Researcher: The target is a DUF4440 domain-containing protein from Cyclobacteriaceae, with this sequence: MMYRLIIFAFFILLSSTSFSQTSPQSKAESQEILNLINSYSKSRDTKDTVLLKKILTKDIDQLVSSGEWRSGIDTAIKGMMESSTSNPGERTLHVERIRYLSDEVALVDARYEIKNSDGSVRKMWSSFTIVDKKGWKISAIRNMLPAGN

The starting design is an 87-residue helical minibinder: SAEEEIEAAKADALRAQRKMFRKIQDTQAKGNTTPGDVEEVLKLFDDMLKLADAYEEVAKKHGVDASAKVAEIKEVSAEVLSLFLSQ

Predicted starting complex, target first:
């Protein structure tokens, strides 16, 4: 009991000194989602289909920026691997918004950048629908080019 | 598989944590806290503690030490509960 009281007091002091941190609730909830999105980005960078199968739902669908649909996990992974091969580069997803629809469903909106080996950057928006199926998993992806690009 | 069992148990604990957090947020949003609201939050906290312990036991069964993550889940949840009760 004494160690829990000391640890609890320490966390309170750290929280009270933060100027820009979100609430403990918001921080705890977002961390698991940020971990999922980072895993997705890494799986694309390393072409890791095993990791992709763990973090995507079997019924995932993806709308890519060209307007093409990829329905089902096998089709989605195949398209992701073909795109990563055609557009090799480091993928960065900057999560800007998380909206919880329920305890088991959330929307994640991110700025998506692919830095190519020649230094050029492809920029788009990615929206993810995530579901809790024995852990957060990606159930839908929508990649969008801003109008006027 | 052992990895799948451990991840499922972890997910159950984290889902219970989210349920408690959502109840707290909804209670705060309505602007009045009833004794029934407090009772429900305390039940959700207890449910989370049981699932966090189950996660630790499933991990231990497979030779994995989850004690640091379990402690983190419990400590953050207790901090959130304490802030809620202090209102």
């Amino acid at each position: 009991m004494m160690y829990r009281l000391i640890i609890f007091a320490f966390f309170i002091l750290l929280s009270s000194t933060s100027f820009s941190q979100t609430s403990p609730q918001s921080k705890a909830e977002s961390q698991e989602i940020l971990n999922l999105i980072n895993s997705y980005s890494k799986s694309r960078d390393t072409k890791d289909t095993v990791l992709l199968k763990k973090i995507l739902t079997k019924d995932i669908d993806q709308l890519v920026s060209s307007g093409e649909w990829r329905s089902g996990i096998d089709t989605a992974i195949k398209g992701m691997m073909e795109s990563s091969t055609s557009n090799p580069g480091e993928r960065t997803l900057h999560v800007e918004r998380i909206r919880y629809l329920s305890d088991e469903v959330a929307l994640v909106d991110a700025r998506y950048e692919i830095k190519n080996s020649d230094g050029s950057v492809r920029k788009m928006w990615s929206s993810f629908t995530i579901v809790d199926k024995k852990g957060w998993k990606i159930s839908a992806i929508r990649n969008m080019l801003p109008a006027g690009n | 598989s052992a990895e799948e069992e451990i991840e499922a148990a972890k997910a159950d604990a984290l889902r219970a944590q989210r349920k408690m957090f959502r109840k707290i947020q909804d209670t705060q949003a309505k602007g009045n806290t009833t004794p029934g609201d407090v009772e429900e939050v305390l039940k959700l906290f207890d449910d989370m503690l049981k699932l966090a312990d189950a996660y630790e036991e499933v991990a231990k069964k497979h030779g994995v030490d989850a004690s640091a993550k379990v402690a983190e889940i419990k400590e953050v949840s207790a901090e959130v509960l304490s802030l809620f009760l202090s209102q």

How does it sit on the target?

Modeller: All structures and binding outcomes here are computed, not measured. The binder's helix 1 lays arginines across an acidic surface: Arg15 forms salt bridges with target Glu104 and Asp132, Arg18 with Asp132, and Arg22 with Glu29 and Asp103. Its Ala8 and Ala11 rest against target Lys134, and Phe21 against Gln25 and Glu29. Helix 3 meets target Pro24, Gln25 and Glu32.

Researcher: Taking that as the running best, what do the binder substitutions Arg15Glu and Arg18Val do?

Modeller: They are predicted to weaken binding greatly, and the mutant has no reliable placement. Besides its salt bridge, Arg18 normally hydrogen-bonds to the backbone of target Asp103 and leans on Trp136. Removing both positive charges and putting a carboxylate beside acidic residues probably turns attraction into repulsion.

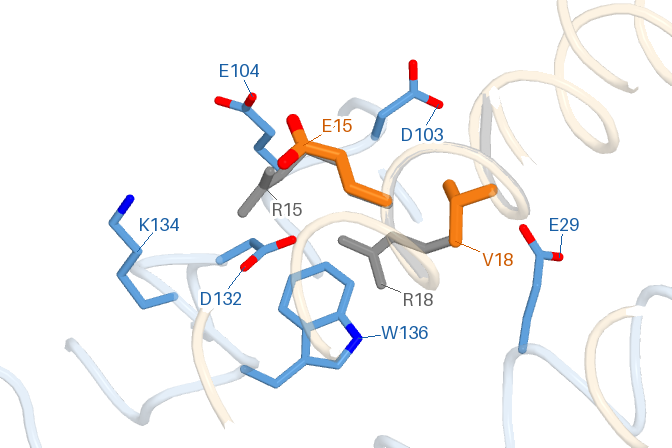
Arg15Glu and Arg18Val are overlaid on the earlier pose near target Asp103, Glu104, Asp132 and Trp136, with old side chains gray, new ones orange and target residues blue. Throughout, dashed lines are the polar contacts of just the one model drawn; the text follows the consensus of the predictions, so the two can differ.

Researcher: What about Glu3Tyr with Phe21Ala?

Modeller: Predicted affinity decreases. Tyr3 only grazes target Lys54, the salt-bridge partner of Glu3. Ala21 still touches target Gln25, but loses the backbone hydrogen bond to it and the contact with Glu29. The binder shifts, and new contacts, including a bridge from Lys10 to target Glu32, apparently cannot compensate.

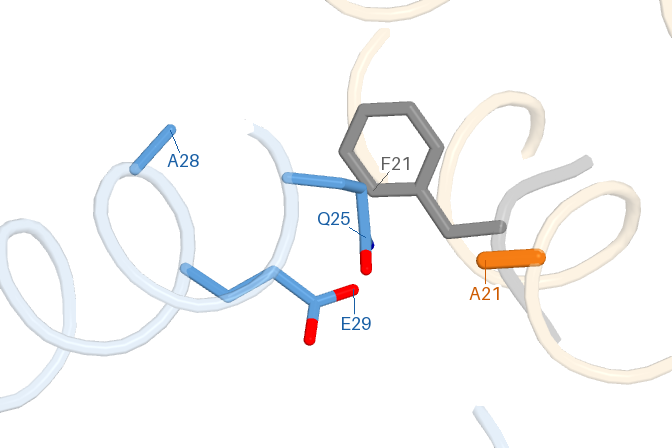
Phe21Ala is shown beside target Gln25, Ala28 and Glu29.

Researcher: And Lys10Tyr with Ser82Leu?

Modeller: This mutant is predicted to bind more weakly. Tyr10 gives up a marginal contact with target Glu32, while Leu82 in helix 3 gains a hydrophobic one with target Ile12. These contacts do not explain the decline.

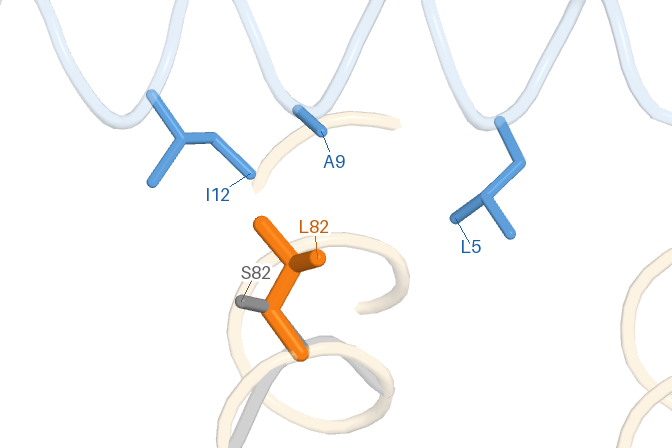
Ser82Leu appears near target Leu5, Ala9 and Ile12, with the old binder overlaid on the new pose.

Researcher: How do Glu3Ile and Ala8Arg fare?

Modeller: The modelled interface deteriorates. Ile3 cannot pair with target Lys54, and Arg8 brings positive charge close to target Lys134. The binder moves, and Arg15 loses its bridge to target Asp132. Lost attraction and added repulsion may both contribute.

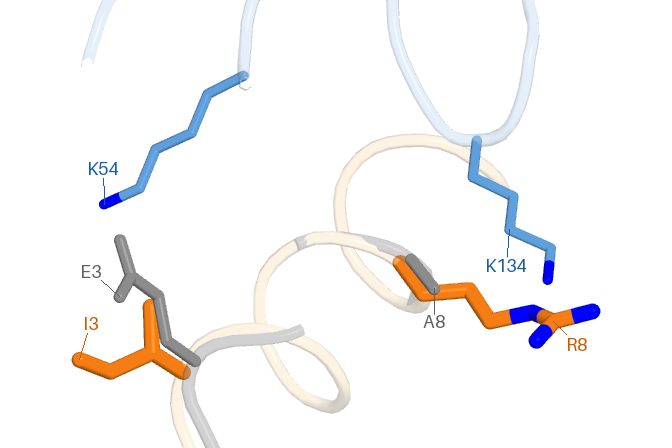
Glu3Ile and Ala8Arg are shown with target Lys54 and Lys134.

Researcher: What happens with Ala11Gly and Glu75Trp?

Modeller: Predicted affinity decreases sharply, and no dependable pose emerges. Glycine removes the methyl group resting on target Lys134 and may loosen helix 1. Tryptophan adds bulk to helix 3, where Glu75 has no lasting target contact. Either could be responsible.

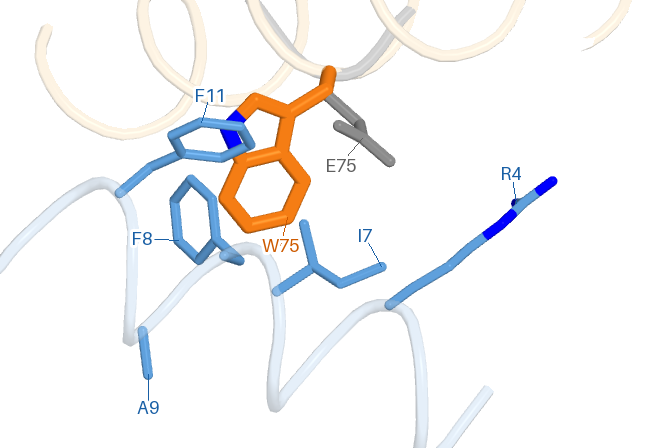
Glu75Trp is overlaid on the earlier pose near target Arg4, Ile7, Phe8 and Phe11.

Researcher: And Lys10Arg with Arg22Val?

Modeller: The pair is predicted to weaken binding severely, leaving the binder's position uncertain. Position 10 keeps its charge, so suspicion falls more on Val22: a short, neutral side chain cannot reproduce arginine's bridges to target Glu29 and Asp103, and may also miss its contact with Tyr100.

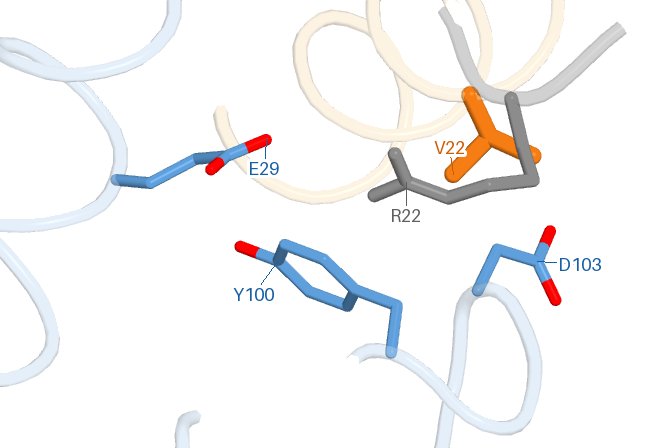
Arg22Val is shown with target Glu29, Tyr100 and Asp103.

Researcher: What do Phe21Tyr and Ile24Arg give?

Modeller: Predicted affinity is essentially unchanged. Tyr21 stays against target Gln25 and adds a hydrogen bond to Ser23, while Arg24 loses isoleucine's faint touch on Gln25. As the binder shifts, Lys10 pairs with target Glu32, but binder Glu7 nears that same acid, and Arg15 and Lys19 lose packing. Gains and losses seem to cancel, and the starting design remains the running best.

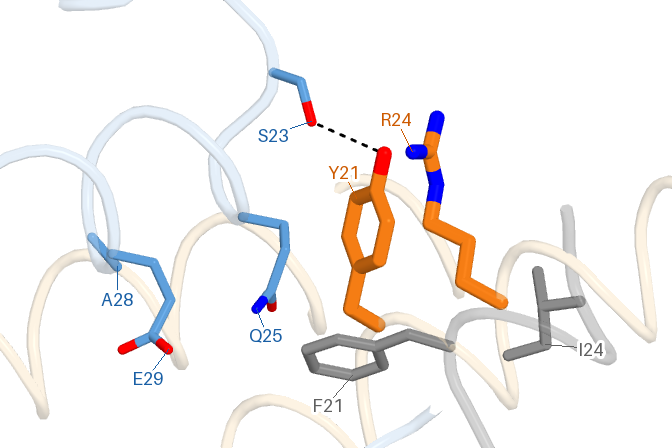
Phe21Tyr and Ile24Arg appear beside target Ser23, Gln25, Ala28 and Glu29.

Researcher: What about Gln17Arg with Met48Ala?

Modeller: This mutant is predicted to bind more tightly. Gln17 merely brushes target Ala28, whereas Arg17 bridges to Glu32 in an adjusted pose. Position 48, in helix 2, has no steady target contact either way. The new charge pair is the likelier cause, though it is not tested alone. Both substitutions enter the running best.

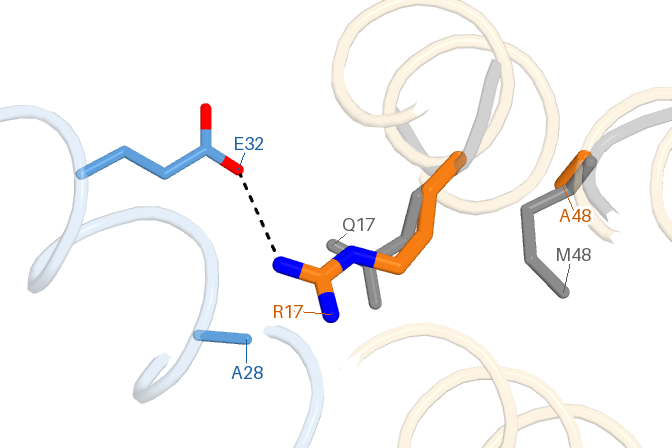
Gln17Arg and Met48Ala are shown with target Ala28 and Glu32.

Researcher: On that background, what do Arg18Tyr and Val80Phe do?

Modeller: The modelled interface deteriorates badly, with no trustworthy pose. In the running best, Arg18 bridges target Glu32 and Asp132, which neutral tyrosine cannot do. Phenylalanine may also crowd the spot where Val80 fits against target Pro24 and Gln25.

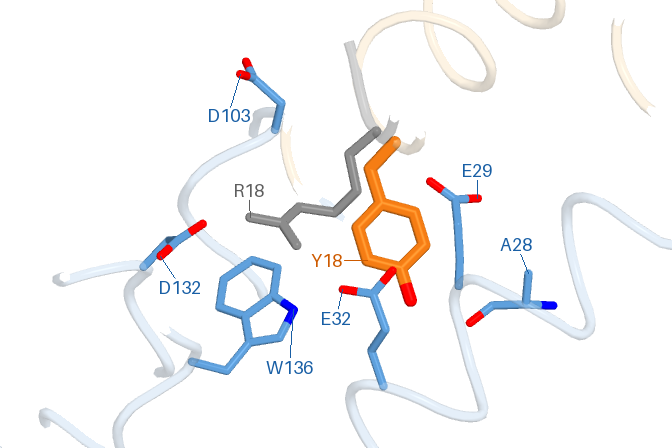
Arg18Tyr is overlaid on the earlier pose among target Glu32, Asp103, Asp132 and Trp136.

Researcher: And Arg17Leu with Gln25Gly, at the binder's own position 25?

Modeller: Predicted affinity holds roughly level, so the running best stays. Leu17 loses the bridge to target Glu32, and Gly25 loses a glancing contact with target Gln25. The binder shifts, costing Arg15 and Arg18 bridges too, but Lys10 takes over at Glu32. That suggests neighbouring basic residues can cover for one another at this acid.

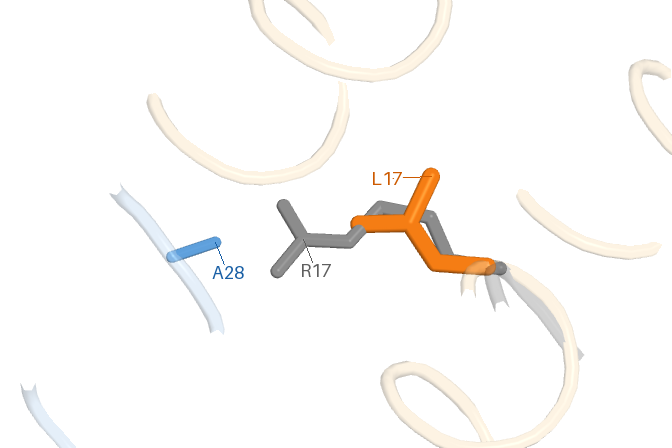
Arg17Leu appears beside target Ala28, with the old binder overlaid on the new pose.

Researcher: How about Ala8Leu with Arg18Glu?

Modeller: The mutant is predicted to bind far more weakly and cannot be placed with confidence. Leucine enlarges a small residue lying against target Lys134, and Glu18 would probably repel the arginine's partners, target Glu32 and Asp132. Valine, tyrosine and glutamate at position 18 all accompany large losses, which implicates the missing arginine, although each comes with another substitution.

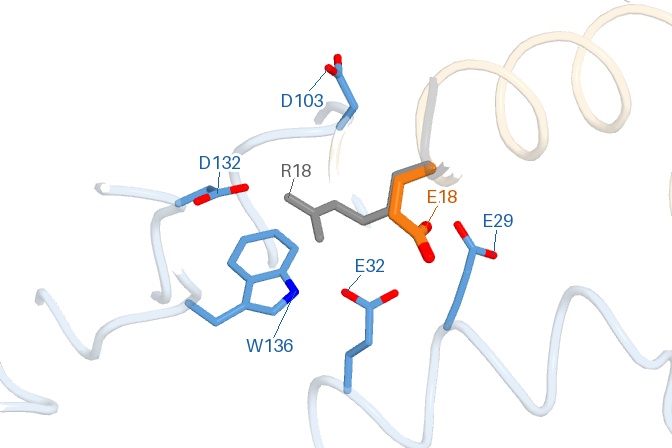
Arg18Glu is overlaid on the earlier pose near target Glu29, Glu32, Asp103, Asp132 and Trp136.

Researcher: What comes of Glu3Asp and Arg15Asn?

Modeller: Together they are predicted to weaken binding. Asp3 keeps the charge but loses target Lys54, presumably because it is shorter. Asn15 still reaches target Glu104 and Asp132, but with hydrogen bonds in place of salt bridges. Reach and charge may both matter.

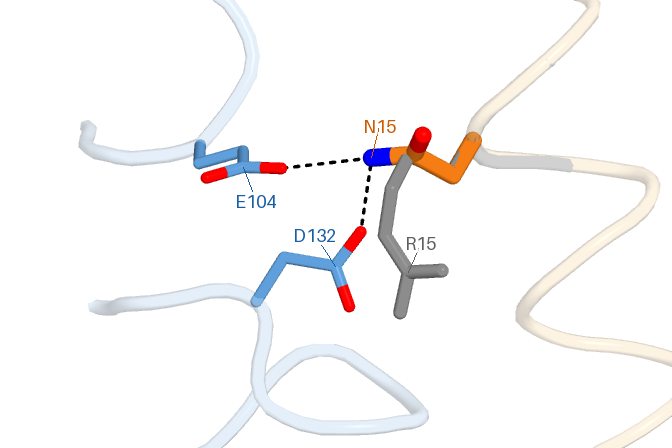
Arg15Asn is shown with target Glu104 and Asp132, with the old binder overlaid on the new pose.

Researcher: And Met20Gln with Val41Ile?

Modeller: Predicted affinity increases, and both join the running best. Neither position 20 in helix 1 nor 41 in helix 2 has steady target contact, before or after, so the effect is probably indirect. The binder resettles: Lys10 replaces Arg17 and Arg18 at target Glu32, Arg17 hydrogen-bonds to target Gln25, and Arg18 lies against target Glu29. The contacts leave it unclear why this exchange is favored.

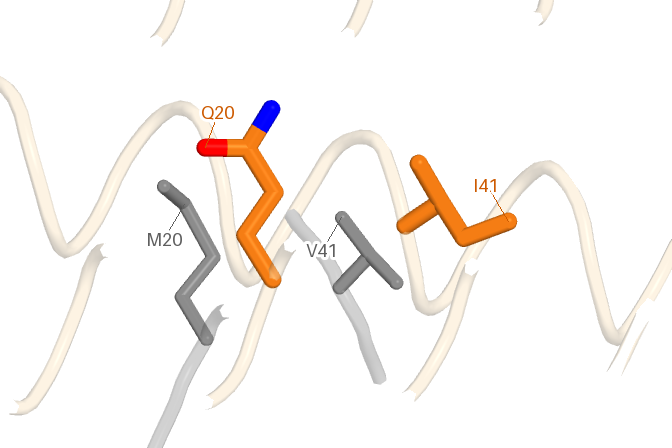
Met20Gln and Val41Ile are shown with no target residue close enough to draw.

Researcher: What do Lys19Arg and Phe21Tyr do?

Modeller: They are predicted to strengthen binding, and both carry forward. Where Lys19 simply rests on target Asp103, Arg19 also forms a salt bridge. Tyr21 keeps the ring against target Ser23 and Gln25 and adds a hydrogen bond to Ser23. Arg17 gains a bridge to target Glu29, though binder Glu72 approaches the like-charged target Glu32. Tyr21 brings no net gain in the earlier pairing with Ile24Arg, so the benefit may come from Arg19 or depend on context.

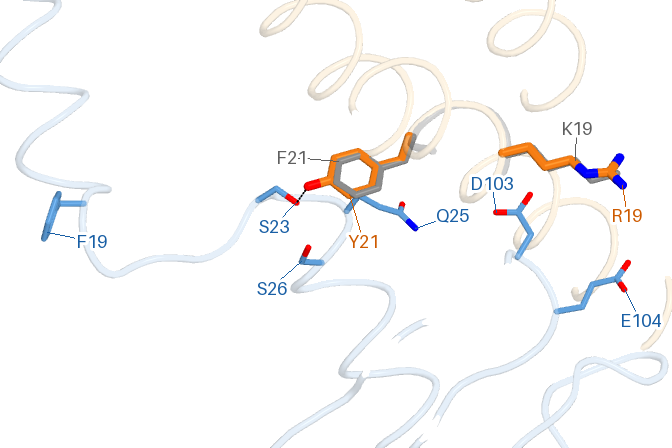
Lys19Arg and Phe21Tyr appear with target Ser23, Gln25, Asp103 and Glu104.

Researcher: What about Ala8Lys with Leu83Gln?

Modeller: Predicted affinity decreases greatly. Position 8 still meets target Lys134, and position 83 in helix 3 still meets target Pro24, so contacts alone do not explain it. Plausibly, lysine is unwelcome beside another lysine, and polar glutamine suits the proline ring less than leucine does.

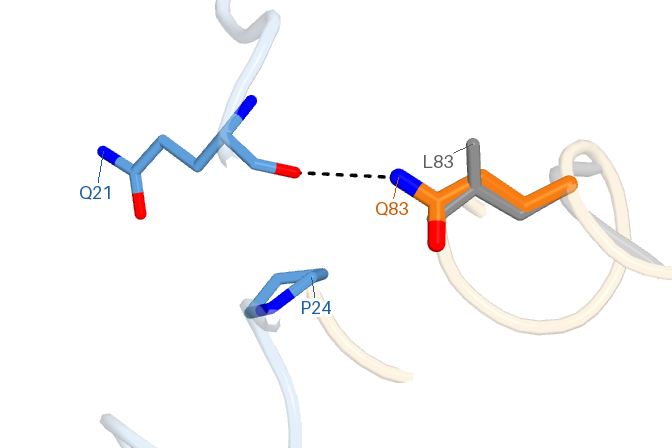
Leu83Gln is shown near target Gln21 and Pro24, with the old binder overlaid on the new pose.

Researcher: And Glu3Ala with Tyr21Arg?

Modeller: This mutant is predicted to bind much more weakly. Ala3 forfeits the bridge to target Lys54. Arg21 only skims target Gln25 and Ser26, losing the ring's packing and the Ser23 hydrogen bond. The binder also shifts, separating Val76 from target Ala28. Losing a hold at both ends of helix 1's contact surface probably accounts for the drop.

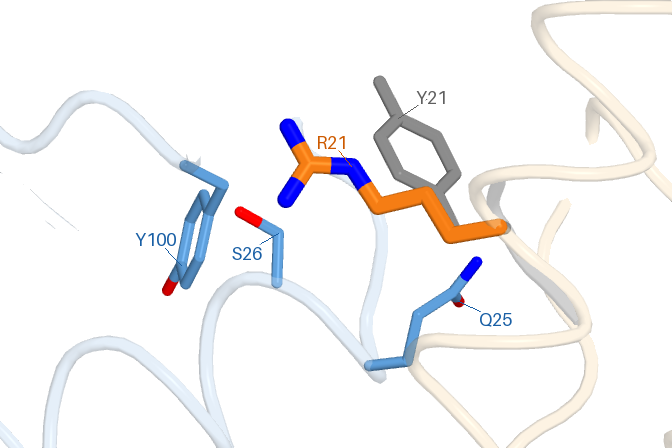
Tyr21Arg appears near target Gln25, Ser26 and Tyr100, with the old binder overlaid on the new pose.

Researcher: Which design is best overall?

Modeller: The one carrying Gln17Arg, Lys19Arg, Met20Gln, Phe21Tyr, Val41Ile and Met48Ala. It has a confidently modelled interface and is predicted to bind far more tightly than the start.

Its sequence is: SAEEEIEAAKADALRARRRQYRKIQDTQAKGNTTPGDVEEILKLFDDALKLADAYEEVAKKHGVDASAKVAEIKEVSAEVLSLFLSQ

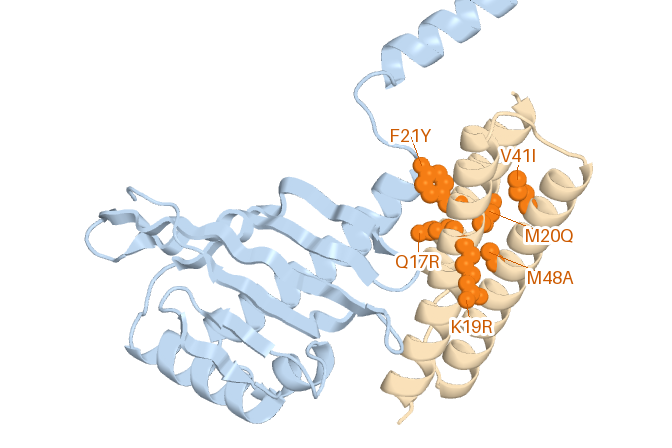
The final complex shows the target in pale blue and the binder in pale orange, with side chains that differ from the start as orange spheres.

Researcher: So what does this target want from a binder?

Modeller: The predictions favor long, positive side chains along helix 1, facing target Glu29, Glu32, Asp103, Glu104 and Asp132. Binder Arg15, Arg18 and Arg22 appear central, supported by Arg19, Lys10 and the more replaceable Arg17. They also favor an aromatic ring at 21 against target Ser23 and Gln25, glutamate at 3 to reach target Lys54, and alanines at 8 and 11 beside target Lys134. On helix 3, hydrophobic Val76, Val80 and Leu83 cover the area around target Pro24 and Gln25.

They argue against removing the central arginines, placing acids opposite the acidic patch, adding bulk or positive charge at 8, or giving up Glu3 or the ring at 21. Since the substitutions all come in pairs, each single-position preference remains an inference.